Engineer: The target is the Ricin B lectin domain-containing protein from Rhizoctonia solani: MSSSPTLPEGVYRIYDGRGRWLSQSGVKPGTGAGTQLVLLTEEEGTDAGFNWSLGYDNSHSGYTLQNEATGLYASFEGDATEHAHLGAHSTPRHYDLVPVGARGLKVILKGSKLRLDASPCIMYPPMIELSTDTNAKSSEAAINWEFQLQHT

The starting minibinder is: MSEELEKELREIVREIAESVIKYVKPSGNQDEFFKKLYDLAKKFLETEDEEERRKIMKEVMKLLVENVGFHIEIRGNGPEYMKKMKEWLEENQ

Predicted starting complex, target first:
């Protein structure tokens, strides 16, 4: 058996360590599927928006994140650049999950140094972007994601 | 009071525009709301005509108030500023 992936496949809520979970925007009672990925509190979100199927794609040697309710992937179109916003798209992107401490993970775009993190833009809810480690002070506030297994 | 509110809202819109220009890069990935917001933010910052800037400010605030999923967050006062924008827009149709 070759070495295992960092996490088993399954359905997770993906916690930011600060009271919010990764969600697909617009996936709330009475609204349609959105295109932006955001951080929402439990009160602001719904199960439909919070549940992500973690898959491993052997041909790309990376993880995918697929919203269970919409079937859309945490992804983006075009080139991977700093501050590119993450959205819900039909074409997946692939990620490495890199452990940090006992319970945290960095979610790194495969083949890059870019991590999923909250955008500094002054919009609420916080949007998810591709981010770098070049801001040393803000790296202490940078998200260490906690994947909270819901189902397998 | 209305003049003081308008001055306050103009400064808030400037802060939004500066943040958007810096962190919402133009691309094919963006939600239509953010594409529109970026275009208005650029015009707001580039125009030198105060009457035109006021018109753009109004358009920015309308876009923010009418968007269901997003609002501003500035120093913990986001909801208060959104309320002020709605009030100003009602008085300045």
């Amino acid at each position: 058996m070759s070495s295992s992936p960092t996490l088993p496949e399954g359905v997770y809520r993906i916690y930011d360590g600060r009271g919010r979970w990764l969600s697909q925007s617009g996936v709330k009672p009475g609204t349609g599927a959105g295109t932006q990925l955001v951080l929402l509190t439990e009160e602001e979100g719904t199960d439909a928006g919070f549940n992500w199927s973690l898959g491993y794609d052997n041909s790309h040697s990376g993880y995918t994140l697929q919203n269970e309710a919409t079937g859309l992937y945490a992804s983006f179109e075009g080139d991977a650049t700093e501050h590119a916003h993450l959205g819900a798209h039909s074409t997946p992107r692939h990620y490495d999950l890199v452990p940090v401490g006992a319970r945290g993970l960095k979610v790194i775009l495969k083949g890059s140094k870019l991590r999923l993190d909250a955008s500094p833009c002054i919009m609420y809810p916080p949007m998810i972007e591709l981010s770098t480690d070049t801001n040393a002070k803000s790296s202490e506030a940078a998200i260490n994601w906690e994947f909270q297994l819901q189902h397998t | 009071m209305s003049e003081e509110l308008e001055k306050e809202l103009r400064e808030i819109v400037r802060e939004i525009a500066e943040s958007v220009i810096k962190y919402v890069k133009p691309s094919g990935n963006q939600d239509e709301f953010f594409k529109k917001l970026y275009d208005l933010a650029k015009k707001f910052l580039e125009t030198e005509d105060e009457e035109e800037r006021r018109k753009i400010m109004k358009e920015v605030m309308k876009l923010l108030v009418e968007n269901v999923g997003f609002h501003i967050e500035i120093r913990g006062n986001g909801p208060e500023y959104m309320k002020k924008m709605k009030e100003w827009l009602e008085e300045n149709q």

All structures and outcomes here are computed predictions, untested by experiment.

Binder loop residue F70 rests against target Q36, V38, P125 and M127. Would the F70I variant bind less well than the starting design?

Analyst: Yes, it is predicted to bind less well, so F70 stays. I70 trades those contacts for target M123. The smaller, branched side chain probably cannot span the patch the ring covers.

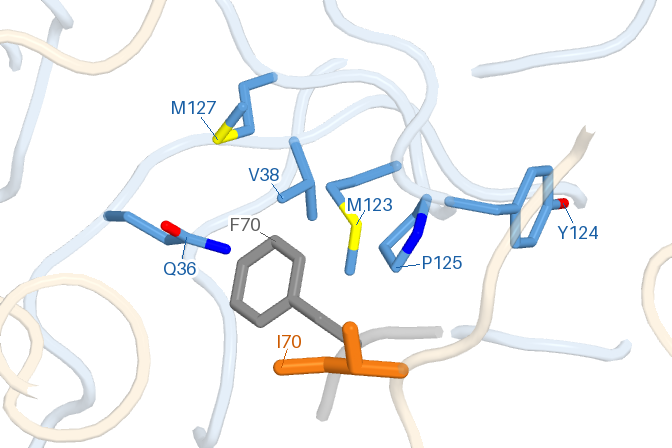
F70I beside target Q36, V38, M123, P125 and M127, with the old side chain gray, the new one orange and target residues blue. Only one of the repeated predictions is pictured each time, with dashes for its possible hydrogen bonds; the text counts only contacts that most of the models share.

Engineer: Binder loop residue S27 has no lasting target contact. True or false: S27T would boost affinity.

Analyst: True, predicted affinity rises, making this the running best. T27 has no lasting contact either, but binder I16 now meets target I122. The added methyl may act indirectly by shaping the loop.

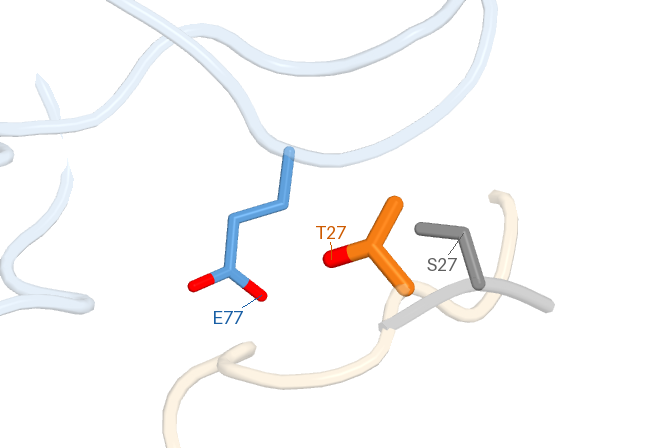
S27T with target E77.

Engineer: In binder helix 2, F34 touches target Q36 and M127, and L37 touches target M123. What do F34Y and L37Q together do to affinity?

Analyst: They sharply reduce predicted affinity and are dropped. Y34 touches more of the target and hydrogen-bonds to its P125 backbone, while Q37 bonds to its Y124 backbone. However, the binder shifts, and its K25, N29 and F33 lose their respective contacts with target H83, E77 and M123. Accommodating polar groups in a greasy patch may cost more than the new bonds repay.

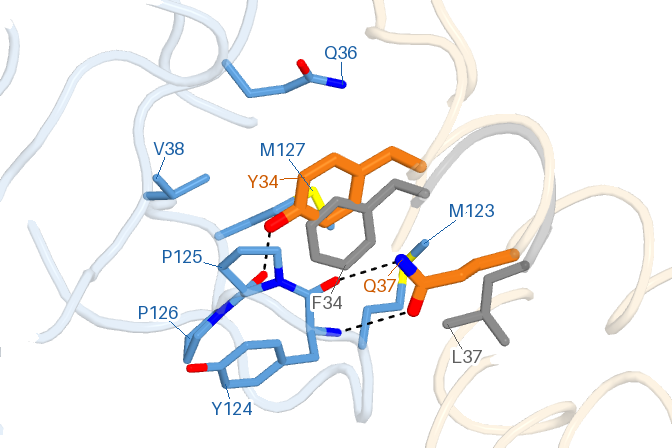
F34Y and L37Q near target Q36, M123, Y124 and P125, with the old binder overlaid on the new pose.

Engineer: Among the binder's loop residues, K25 leans on target H83, and E73 pairs backbones with target I122. Is the variant with K25E and E73Y stronger or weaker than the running best?

Analyst: Far weaker in the prediction, with no reliable placement on the target. Without trustworthy contacts, neither the charge reversal nor the added ring can be singled out.

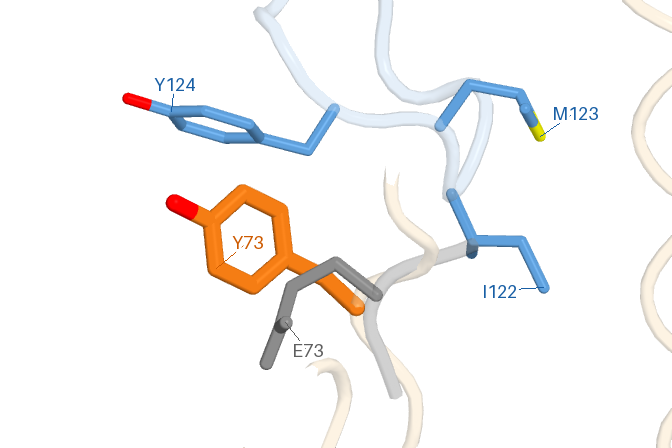
E73Y with target I122, M123 and Y124.

Engineer: Binder loop residue N29 touches target E77, and F70 covers the target patch around V38. Are N29S and F70Y a gain or a loss for binding?

Analyst: Seemingly a loss, as modelled. S29 only grazes target H89, and Y70 retains just target P125. The hydroxyl may fit that patch poorly, though shortening residue 29 could also matter.

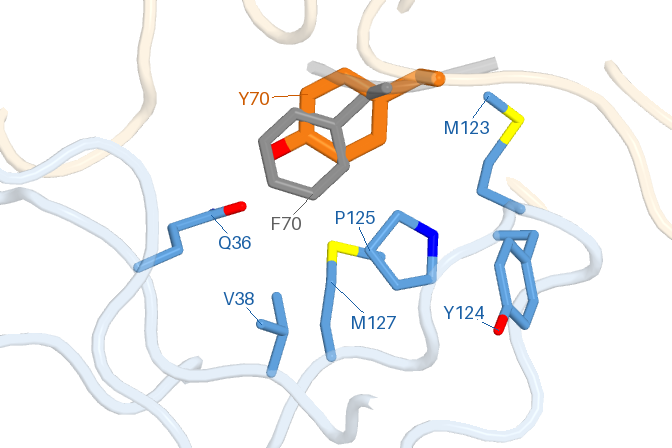
F70Y with target Q36, V38, P125 and M127.

Engineer: K22 in binder helix 1 grazes target H83, and E73 has its backbone bond to target I122. Would the variant with K22R and E73L bind less well than the running best?

Analyst: Yes, it is expected to bind less well. R22 still grazes H83, while L73 keeps the bond and adds contact with target Y124. Elsewhere, binder I16 leaves target I122 and binder F70 leaves target Q36, perhaps outweighing that addition.

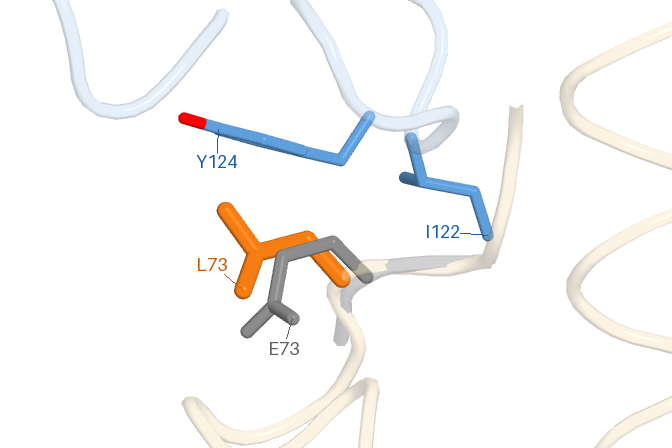
E73L with target I122 and Y124.

Engineer: Binder loop residue V24 sits against target H85 and C121, and F70 against target Q36, V38, P125 and M127. True or false: V24N with F70V would boost affinity.

Analyst: False; predicted affinity falls steeply, and no dependable bound arrangement emerges. Both mutations remove nonpolar surface, a plausible cause that agrees with F70I, but their shares are unknown.

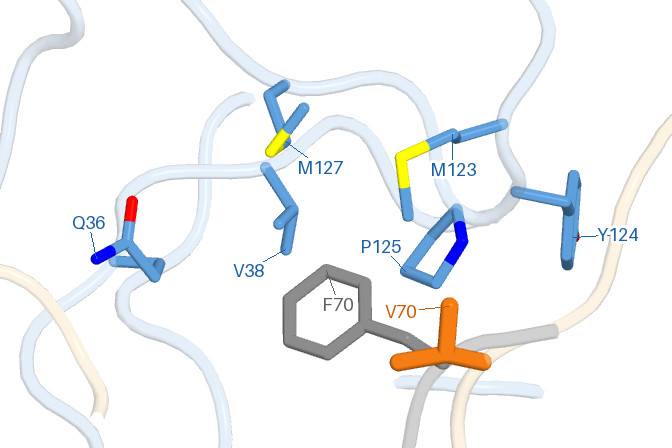
F70V with target Q36, V38, P125 and M127.

Engineer: Binder loop residue D31 brushes target Q36, part of the patch under binder F70. What do D31S and F70Y do to affinity?

Analyst: They reduce computed affinity, so this variant is set aside. S31 still brushes Q36, Y70 loses target V38, and binder Y23 loses its backbone hydrogen bond to target H85. Both F70Y variants lose V38 and fare worse, which casts suspicion on the hydroxyl without isolating it.

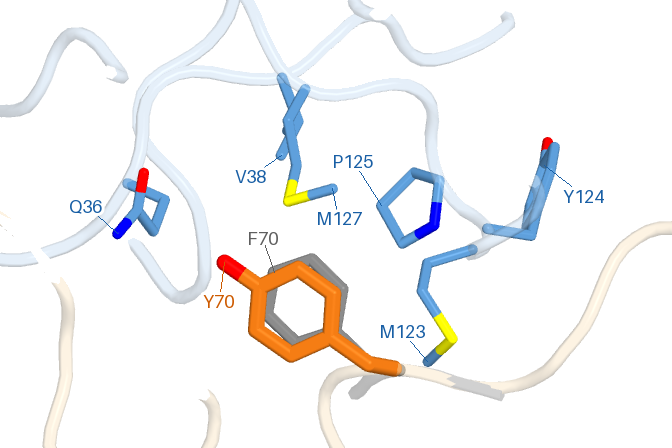
F70Y among target Q36, V38, P125 and M127.

Engineer: S19 in binder helix 1 nestles against target I122 and hydrogen-bonds to its backbone, which also pairs with binder E73. Is the variant with S19E and E73N stronger or weaker than the running best?

Analyst: Much weaker by prediction, and its position on the target is uncertain. Glutamate is longer and cannot donate serine's hydrogen bond, so it may not fit here. E73N could contribute too.

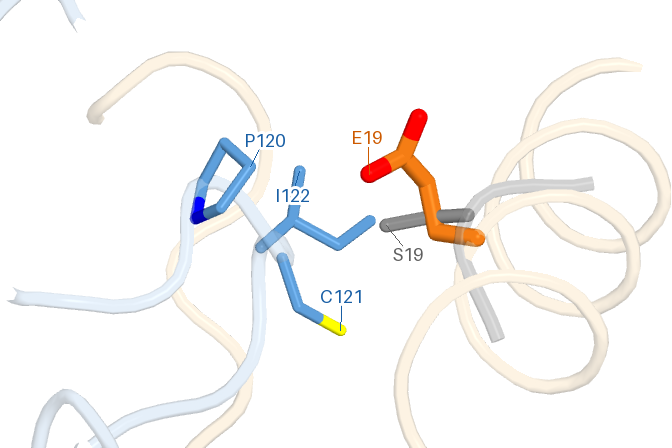
S19E with target P120, C121 and I122.

Engineer: On the binder's helices, K22 skims target H83 and L37 contacts target M123. Are K22V and L37F a gain or a loss?

Analyst: Seemingly a large loss in predicted binding, with no convincing docked structure to explain it. Valine suits helices poorly and phenylalanine might crowd M123, but both ideas are conjecture.

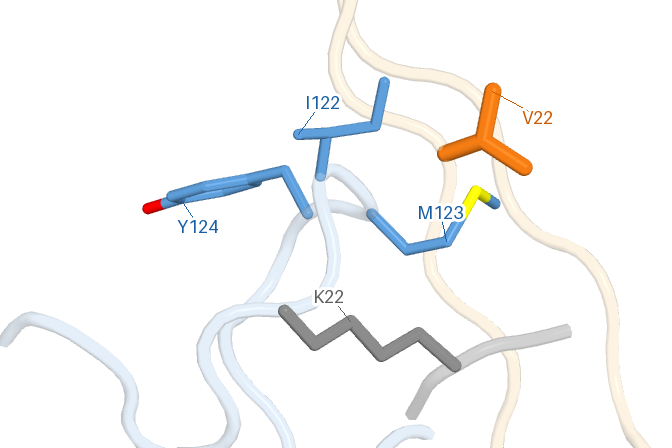
K22V with target I122, M123 and Y124, the variant overlaid on the earlier design's pose.

Engineer: Binder loop residues H71 and E73 pair backbones with target Y124 and I122 respectively, and H71 also lies against Y124. Would the variant with H71M and E73L bind less well than the running best?

Analyst: Yes, less well, as modelled. Both backbone bonds survive and both new residues touch Y124, yet binder I16 loses target I122, as in the other E73L variant. Extra hydrophobic contact here seems not to help, though the contacts leave the cause unclear.

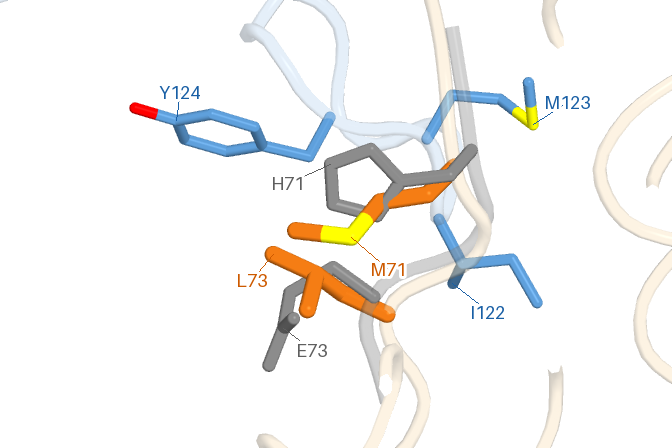
H71M and E73L with target I122, M123 and Y124.

Engineer: Y23 in binder helix 1 touches target H83, P120 and C121, and its backbone bonds to target H85. Binder H71 pairs with target Y124. True or false: Y23M with H71D would boost affinity.

Analyst: False; expected affinity drops greatly, and the binder cannot be placed with confidence. Removing rings from two parts of the interface may cost too much packing, though neither mutation is assessed alone.

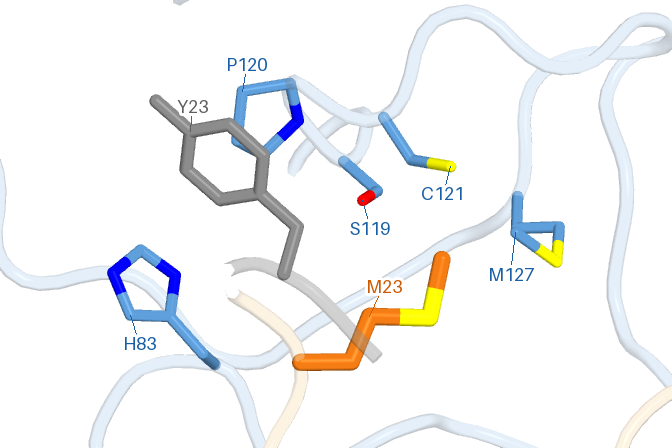
Y23M with target H83, P120 and C121.

Engineer: In the binder's loops, D31 lightly touches target Q36, and V68 has no consistent contact. What do D31S and V68P do to affinity?

Analyst: They raise predicted affinity and join S27T in the running best. S31 only skims target G34 and Q36, and P68 has no consistent contact. Binder N29, however, leaves target E77 and hydrogen-bonds to target Q36 and the backbones of G34 and H85. Serine may let that loop settle, or proline may stiffen its own. D31S also appears in a weaker variant, so it cannot simply take the credit.

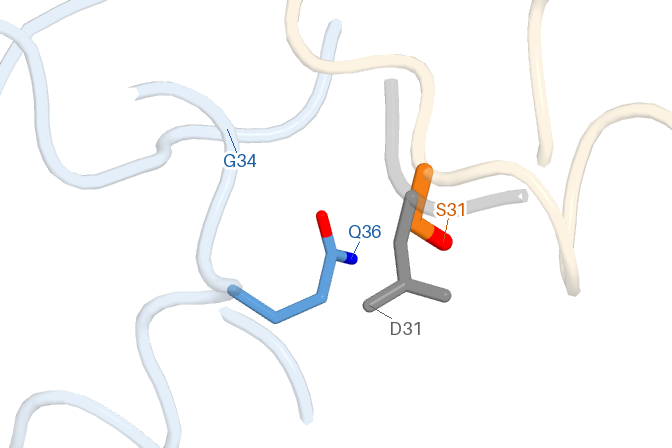
D31S with target G34 and Q36.

Engineer: F34 in binder helix 2 lies against target Q36 and M127. Is the F34M variant stronger or weaker than the running best?

Analyst: It is predicted to be far weaker, so F34 stays. M34 keeps only M127. Binder N29 loses its bonds to target Q36 and H85, and binder F70 loses Q36, although binder S31 and E73 gain packing. Together with the F34Y variant, this suggests that a plain aromatic ring suits the site.

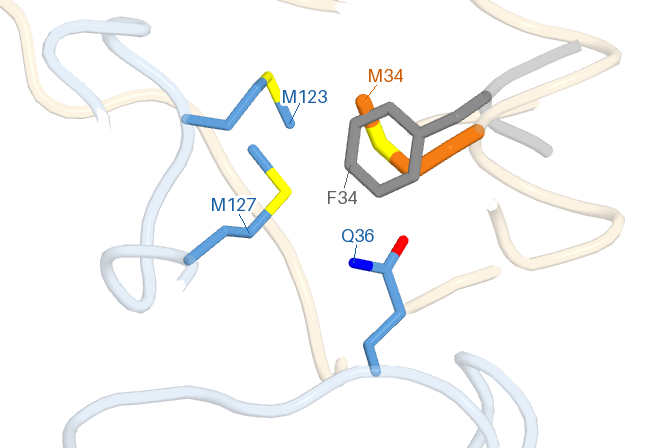
F34M with target Q36, M123 and M127.

Engineer: Binder loop residue G69 grazes target Y124 and P125, while P79 in binder helix 4 has no persistent contact. Are G69D and P79L a gain or a loss?

Analyst: Seemingly a gain in modelled binding, and both are kept. D69 lightly touches target G26, Y124 and P125, L79 has no persistent contact, and binder F70 now also reaches target S25. A subtle adjustment of the loop or helix may be responsible, but the two effects cannot be separated.

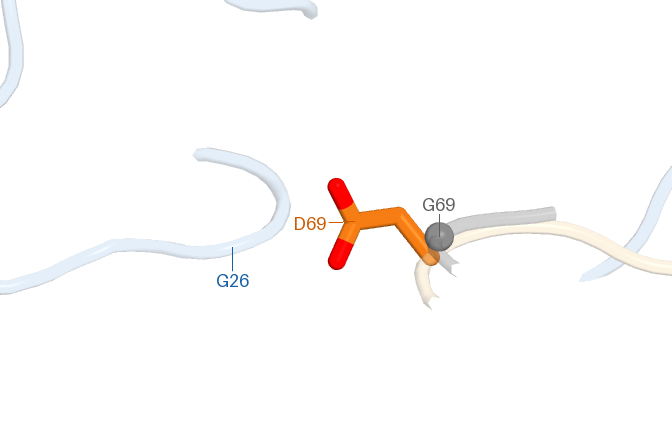
G69D with target G26.

Engineer: Which design is best overall?

Analyst: The one carrying S27T, D31S, V68P, G69D and P79L, predicted to bind far better than the start: MSEELEKELREIVREIAESVIKYVKPTGNQSEFFKKLYDLAKKFLETEDEEERRKIMKEVMKLLVENPDFHIEIRGNGLEYMKKMKEWLEENQ

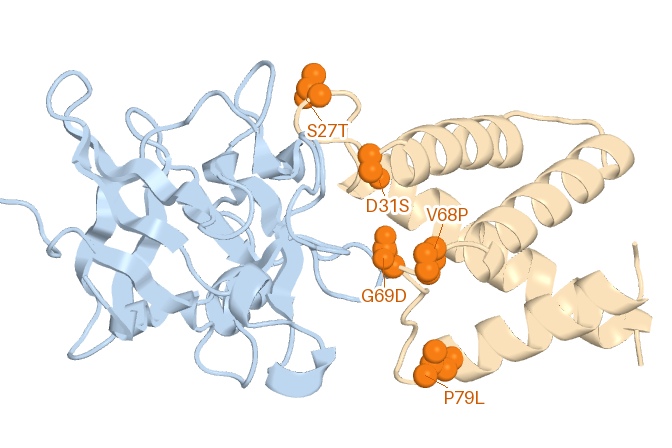
The final complex, with the target pale blue, the binder pale orange and side chains that differ from the start as orange spheres.

Engineer: What does this target want from a binder?

Analyst: The predictions favor phenylalanine at binder positions 34 and 70, against target Q36 and the nonpolar surface around M127. Single mutations support both choices. Binder F33, L64 and I74 add hydrophobic cover over target M123 and I122, while binder H71 and E73 pair backbones with target Y124 and I122.

Paired mutations suggest, less firmly, keeping those last two binder residues, a small hydrogen-bond donor at 19, an aromatic at 23, aliphatic side chains at 24 and 37, lysine at 25, and asparagine at 29 to bond with target G34, Q36, H85 and H89.

The predicted gains come from positions with little or no direct contact, apparently by helping other residues engage. The predictions argue against replacing the central rings, putting polar groups into the hydrophobic patch, or adding contacts at the expense of established ones.